The target was a cupredoxin domain-containing protein from Thalassomonas.

Target sequence: MKTITALASLGLLLLSGLASAKQVEVSIYKKKFTPQQVVIAPGDTVIWRNKEKRQYHNVWFKQFSKEEPDIFFPGETFEQRFDKEGTYPYECGPHPKMTGTVIVKAG

Starting minibinder sequence: SSMIAYLEALKQLIMNNPALRKDYVEEAKELVDMIKDVIKVIKVDEDTSPEVKERYKKYAEKVLKIAKKLVKEGEKEAAKDAQQ

However plausible they seem, all structures and binding effects described here were computed, not measured.

## Variant 1: Y56K

The binder was changed by Y56K. Its Tyr56, in helix 3, had rested against the target's own Tyr56, Glu68, Ile71 and Pro94, and hydrogen-bonded to Glu68. What followed was a severe impairment of predicted binding. No reliable complex emerged, suggesting that a positive charge near the glutamate could not replace the ring's packing.

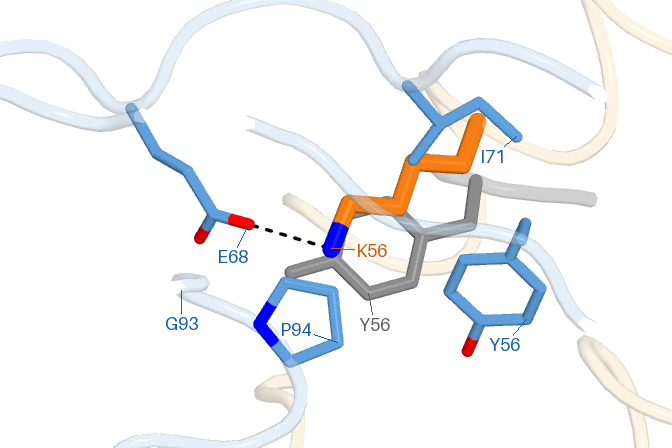
Y56K, with the old side chain gray, the new one orange, and target residues including Tyr56, Glu68, Ile71 and Pro94 blue. Here and below, any dashes link polar atoms that lie close in one sampled model; the text follows the consensus of the predictions, so the two can differ.

## Variant 2: Y59H

Y59H replaced a helix 3 tyrosine lying against target Ile71 and Phe73. Predicted affinity increased, and this variant became the parent sequence. Histidine kept both contacts and added target Asp70, so a smaller polar ring may have suited that acidic neighbor in this background.

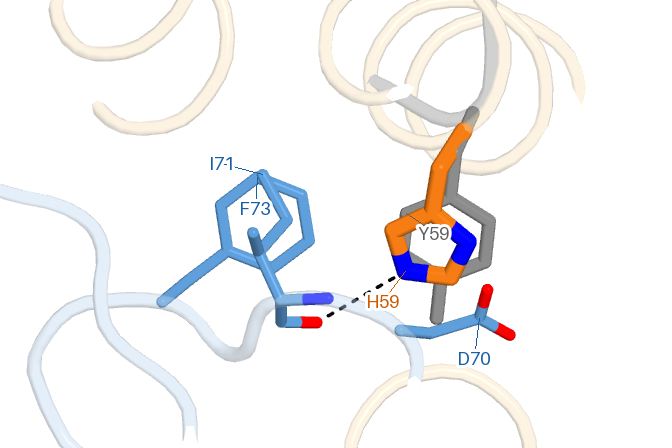
Y59H beside target Asp70, Ile71 and Phe73.

## Variant 3: D45F and Y56Q

D45F removed a loop aspartate hydrogen-bonded to target Tyr56 and His95, while Y56Q removed the ring contacting target Tyr56, Glu68, Ile71 and Pro94. For predicted binding, the pair was highly detrimental. The binder could not be placed with confidence, and either loss might have been responsible.

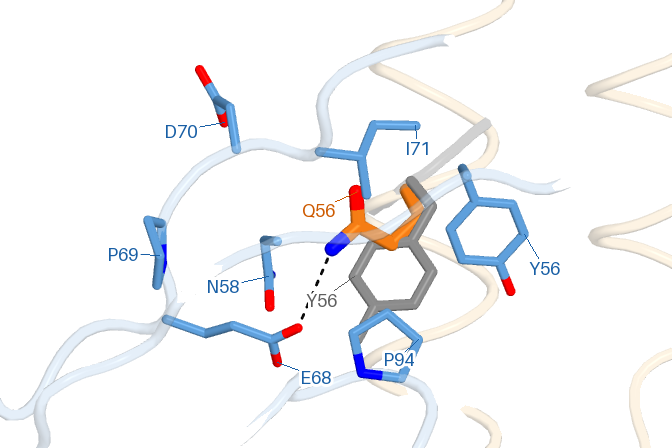
Y56Q among target residues including Tyr56, Glu68, Ile71 and Pro94.

## Variant 4: K43E

K43E reversed the charge of a helix 2 residue that had no persistent target contact. Set against the parent sequence, the variant was superior in modelled binding and was carried forward. Glutamate made no lasting contact either, and the binder's loop lost polar links to target Lys31, Pro94 and His95. The contacts did not explain the gain.

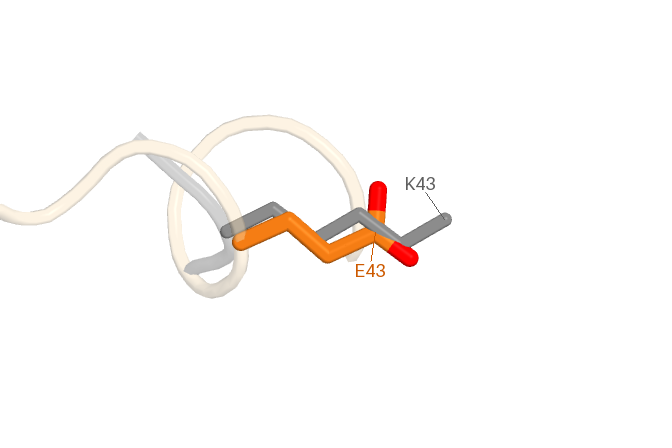
K43E, with no target residue near enough to be drawn.

## Variant 5: S2R and V63G

S2R enlarged a helix 1 serine that grazed target Glu76, and V63G removed a helix 3 side chain resting on target Phe73. Together they strongly disfavored predicted binding, leaving no dependable bound structure. Glycine may have cost both packing and helix stability, but its effect was not separated from that of arginine.

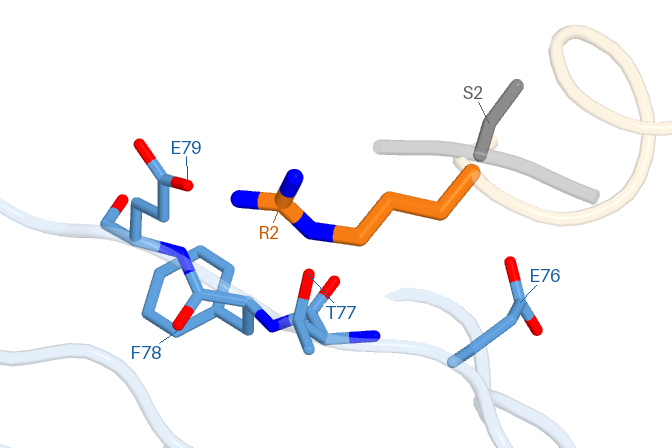
S2R, overlaid on the earlier design's pose, near target Glu76, Thr77, Phe78 and Glu79.

## Variant 6: M3E

The binder was altered by M3E in helix 1, where methionine had contacted target Phe73 and Glu76 and made a backbone hydrogen bond to the latter. A large impairment of computed binding followed. No convincing complex was obtained, plausibly because a carboxylate was poorly suited to a site between an aromatic ring and another acid.

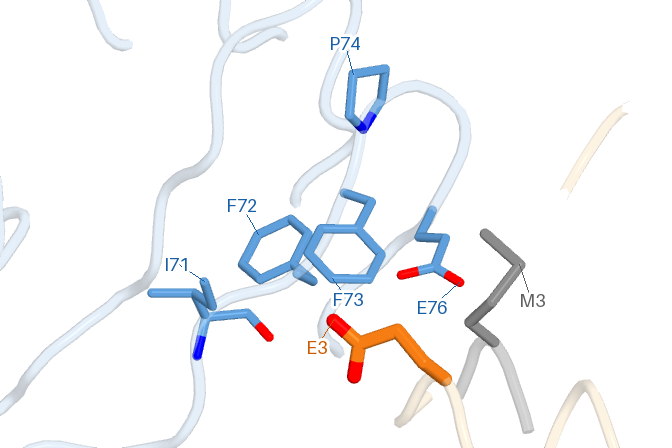
M3E near target residues including Phe73, Pro74 and Glu76.

## Variant 7: T48P

T48P replaced a loop threonine that only brushed target Tyr56 and Pro94. Relative to the parent sequence, expected affinity increased, and the mutation was kept. Proline settled against target Pro94, although binder Asp37 lost a salt bridge to target Arg54. Closer nonpolar contact and a stiffer loop may both have helped.

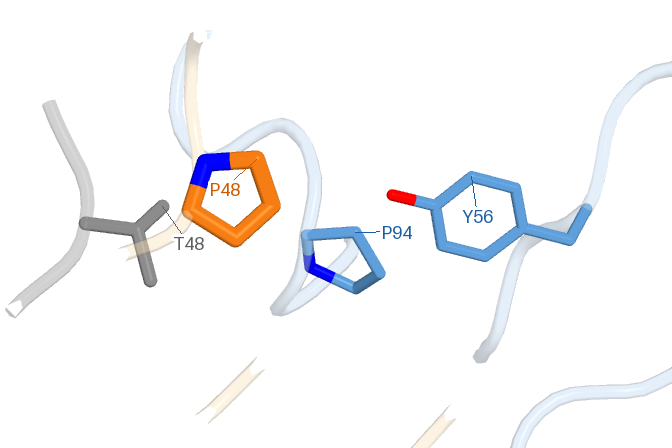
T48P beside target Tyr56 and Pro94.

## Variant 8: D37E

D37E lengthened a helix 2 acid that lay against target Arg54. For predicted binding, the mutation was neutral, and it was not retained. Glutamate made the same contact, so its extra reach apparently offered nothing.

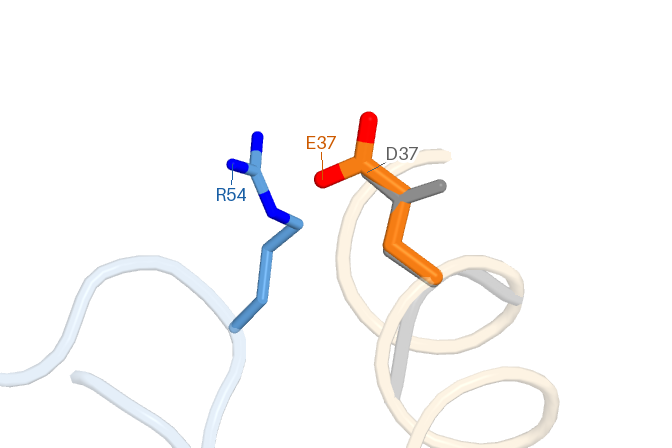
D37E beside target Arg54.

## Variant 9: D45S

D45S shortened the loop residue that leaned on target Tyr56 and hydrogen-bonded to it and to target His95. Compared with the parent sequence, the variant was far inferior in modelled binding. Serine made neither bond and scarcely reached the tyrosine, while contacts rearranged along helices 2 and 3. The carboxylate had probably anchored the loop in a way that a short hydroxyl side chain could not.

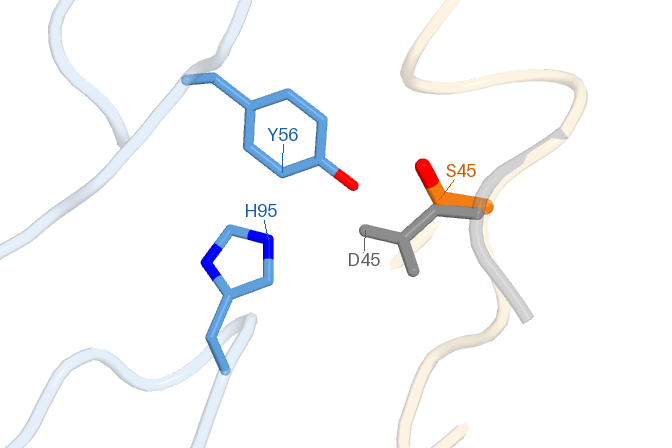
D45S beside target Tyr56 and His95.

## Variant 10: H59Y

H59Y restored tyrosine where histidine touched target Asp70, Ile71 and Phe73 and hydrogen-bonded to the Ile71 backbone. The reversion had a neutral influence on predicted binding, and histidine stayed. Tyrosine kept the packing without that bond, while binder Asp37 and Asp47 gained salt bridges to target Arg54 and Lys31, respectively. Histidine's earlier advantage may have depended on the surrounding sequence.

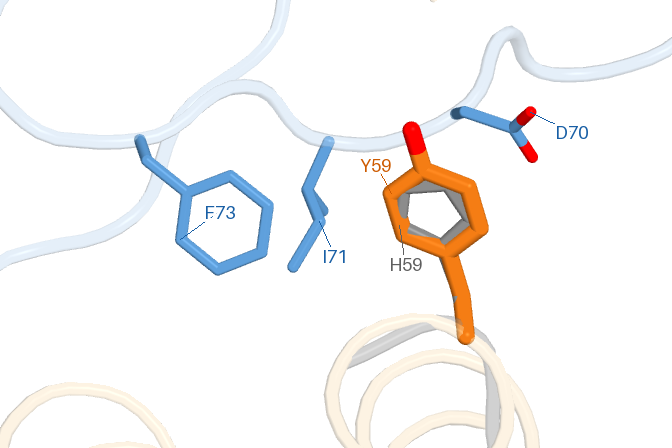
H59Y beside target Asp70, Ile71 and Phe73.

## Variant 11: V63I

The binder was changed by V63I, which enlarged a valine resting on target Phe73. There was no net effect on computed binding, and valine was retained. Isoleucine met the same ring, suggesting that either branched hydrophobic residue sufficed.

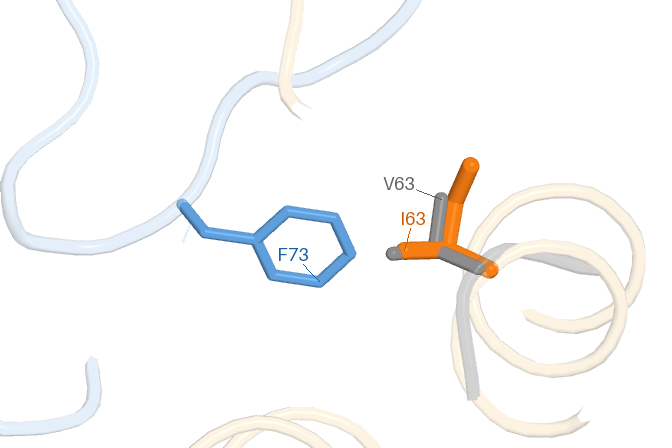
V63I beside target Phe73.

## Variant 12: Y56F

Y56F removed the hydroxyl through which binder Tyr56 bonded to target Glu68. Predicted affinity decreased, though less drastically than with Y56K. The ring still met target Tyr56, Glu68, Ile71 and Pro94, but the hydrogen bond was gone, as was that between binder His59 and target Ile71. Both ring and hydroxyl therefore appeared to contribute.

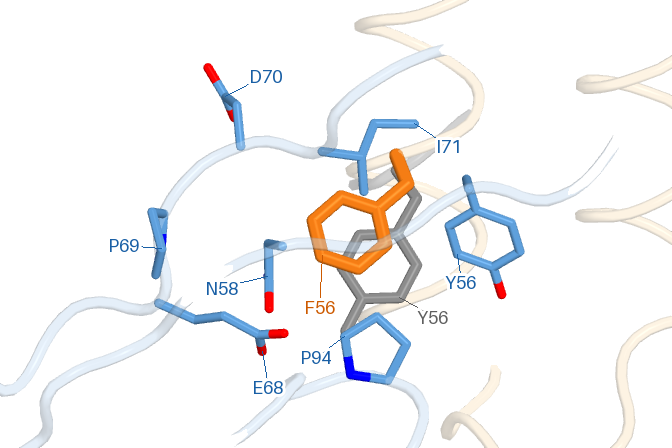
Y56F among target residues including Tyr56, Glu68, Ile71 and Pro94.

## Variant 13: I42R

I42R put a charge in helix 2 where isoleucine had pressed against target Tyr56. For modelled binding, it was severely detrimental. Arginine found no stable partner on the target, and the binder shifted position. The site probably required a compact nonpolar side chain.

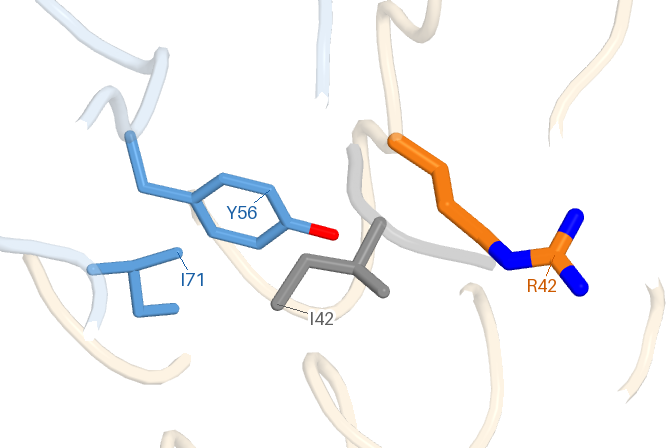
I42R near target Tyr56 and Ile71.

## Variant 14: V52A and H59Y

V52A trimmed a helix 3 valine that skimmed target Glu68, and H59Y replaced the histidine contacting target Asp70, Ile71 and Phe73. Set against the parent sequence, the variant was superior in predicted binding, and both mutations were carried forward.

Alanine made no lasting target contact, tyrosine kept the packing but not the bond to the Ile71 backbone, and binder Asp47 engaged target Lys31 and His95. H59Y alone had produced those Asp47 contacts in the same parent sequence without benefit. The gain thus seemed to need V52A, perhaps in combination, for reasons the contacts did not reveal.

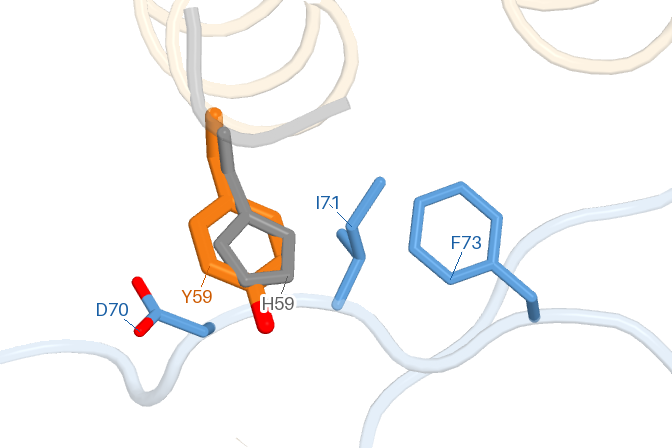
H59Y in the double variant, beside target Asp70, Ile71 and Phe73.

## Variant 15: M3K and D45Y

M3K replaced the methionine against target Phe73 and Glu76, and D45Y the aspartate bonded to target Tyr56 and His95. The pair strongly disfavored computed binding. Lysine preserved methionine's contacts, whereas tyrosine lay against His95 without either hydrogen bond, and binder Asp47 lost its salt bridge to target Lys31. Loop disruption would agree with D45S, but neither mutation was tested alone.

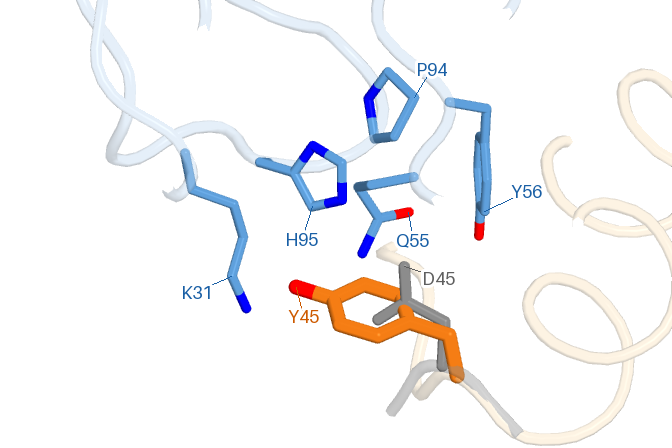
D45Y among target residues including Lys31, Tyr56, Pro94 and His95.

## Variant 16: D47G

The binder's loop was altered by D47G, removing an aspartate that paired with target Lys31 and touched target His95. No net change in predicted binding followed, and the parent sequence stood. Glycine kept neither contact, suggesting that this salt bridge was worth little, as is common when water competes for the charges.

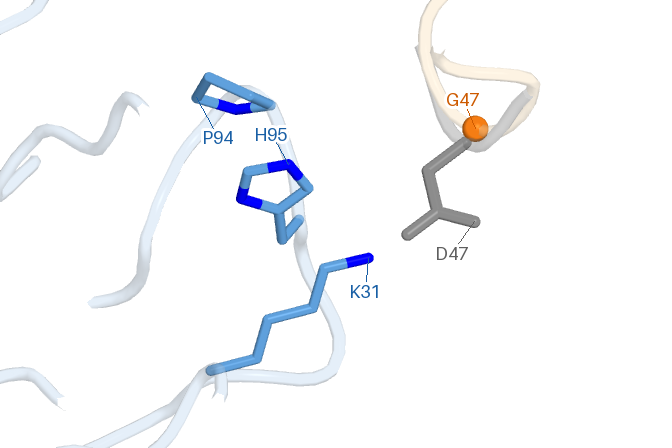
D47G near target Lys31, Pro94 and His95.

## Variant 17: V38Y

V38Y enlarged a helix 2 valine nestled among target Arg54, Tyr56, Phe73 and Pro74. Expected affinity was maintained, and the mutation was not adopted. Tyrosine kept these contacts except target Tyr56. Binder Met3 and Met34 left target Phe73 and binder Ser2 lost its bond to target Glu76, while binder Ser1 gained hydrogen bonds to target Thr77. Gains and losses may have cancelled.

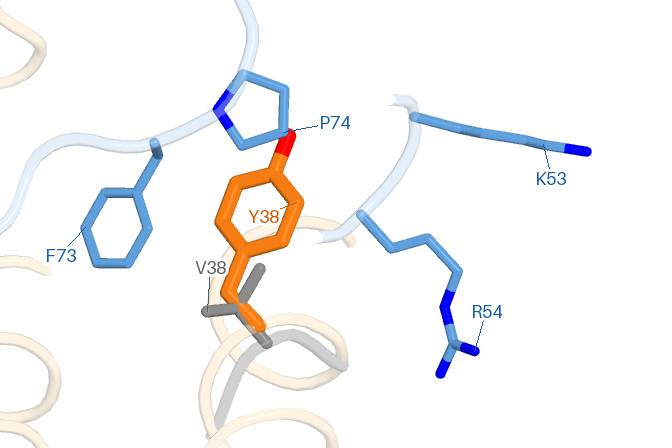
V38Y, with the old binder overlaid on the new pose, near target Lys53, Arg54, Phe73 and Pro74.

## Variant 18: Y59F

Y59F removed the hydroxyl from the ring lying against target Asp70, Ile71 and Phe73. For predicted binding, it was neutral, and tyrosine remained. Phenylalanine made the same contacts, so this hydroxyl, unlike that of binder Tyr56, appeared dispensable.

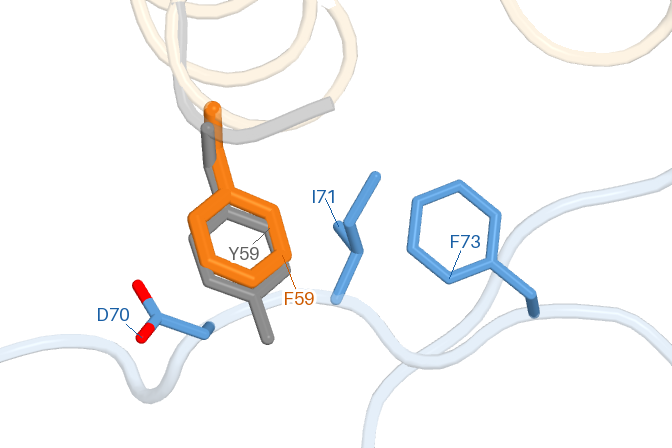
Y59F beside target Asp70, Ile71 and Phe73.

## The resulting design and the target's preferences

The best design was variant 14, which differed from the start by K43E, T48P and V52A, position 59 having returned to tyrosine. Its predicted binding was far better than that of the starting design, and its interface was modelled with confidence.

Final sequence: SSMIAYLEALKQLIMNNPALRKDYVEEAKELVDMIKDVIKVIEVDEDPSPEAKERYKKYAEKVLKIAKKLVKEGEKEAAKDAQQ

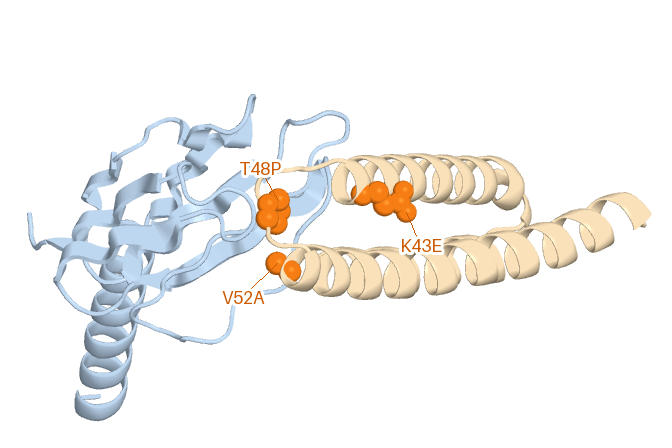
The whole final complex, with the target pale blue, the binder pale orange and the side chains that differ from the start as orange spheres.

The predictions favored nonpolar cover for two aromatic residues of the target. Target Phe73 was met by binder Met3, Met34, Ile35, Val38, Tyr59, Ala60 and Val63, and target Tyr56 by binder Val38, Val41 and Ile42. Alongside this packing, they favored two polar anchors on the binder: Asp45, bonded to target Tyr56 and His95, and Tyr56, with its ring packed and its hydroxyl bonded to target Glu68.

Elsewhere in the binder, the models preferred proline at 48, against target Pro94. They also favored glutamate at 43, and alanine at 52 together with tyrosine at 59, without a clear structural reason. They tolerated histidine, tyrosine or phenylalanine at 59, valine or isoleucine at 63, either acid at 37, tyrosine at 38 and glycine at 47. They argued against replacing binder Asp45 or Tyr56, placing glutamate at 3 or arginine at 42, or combining arginine at 2 with glycine at 63.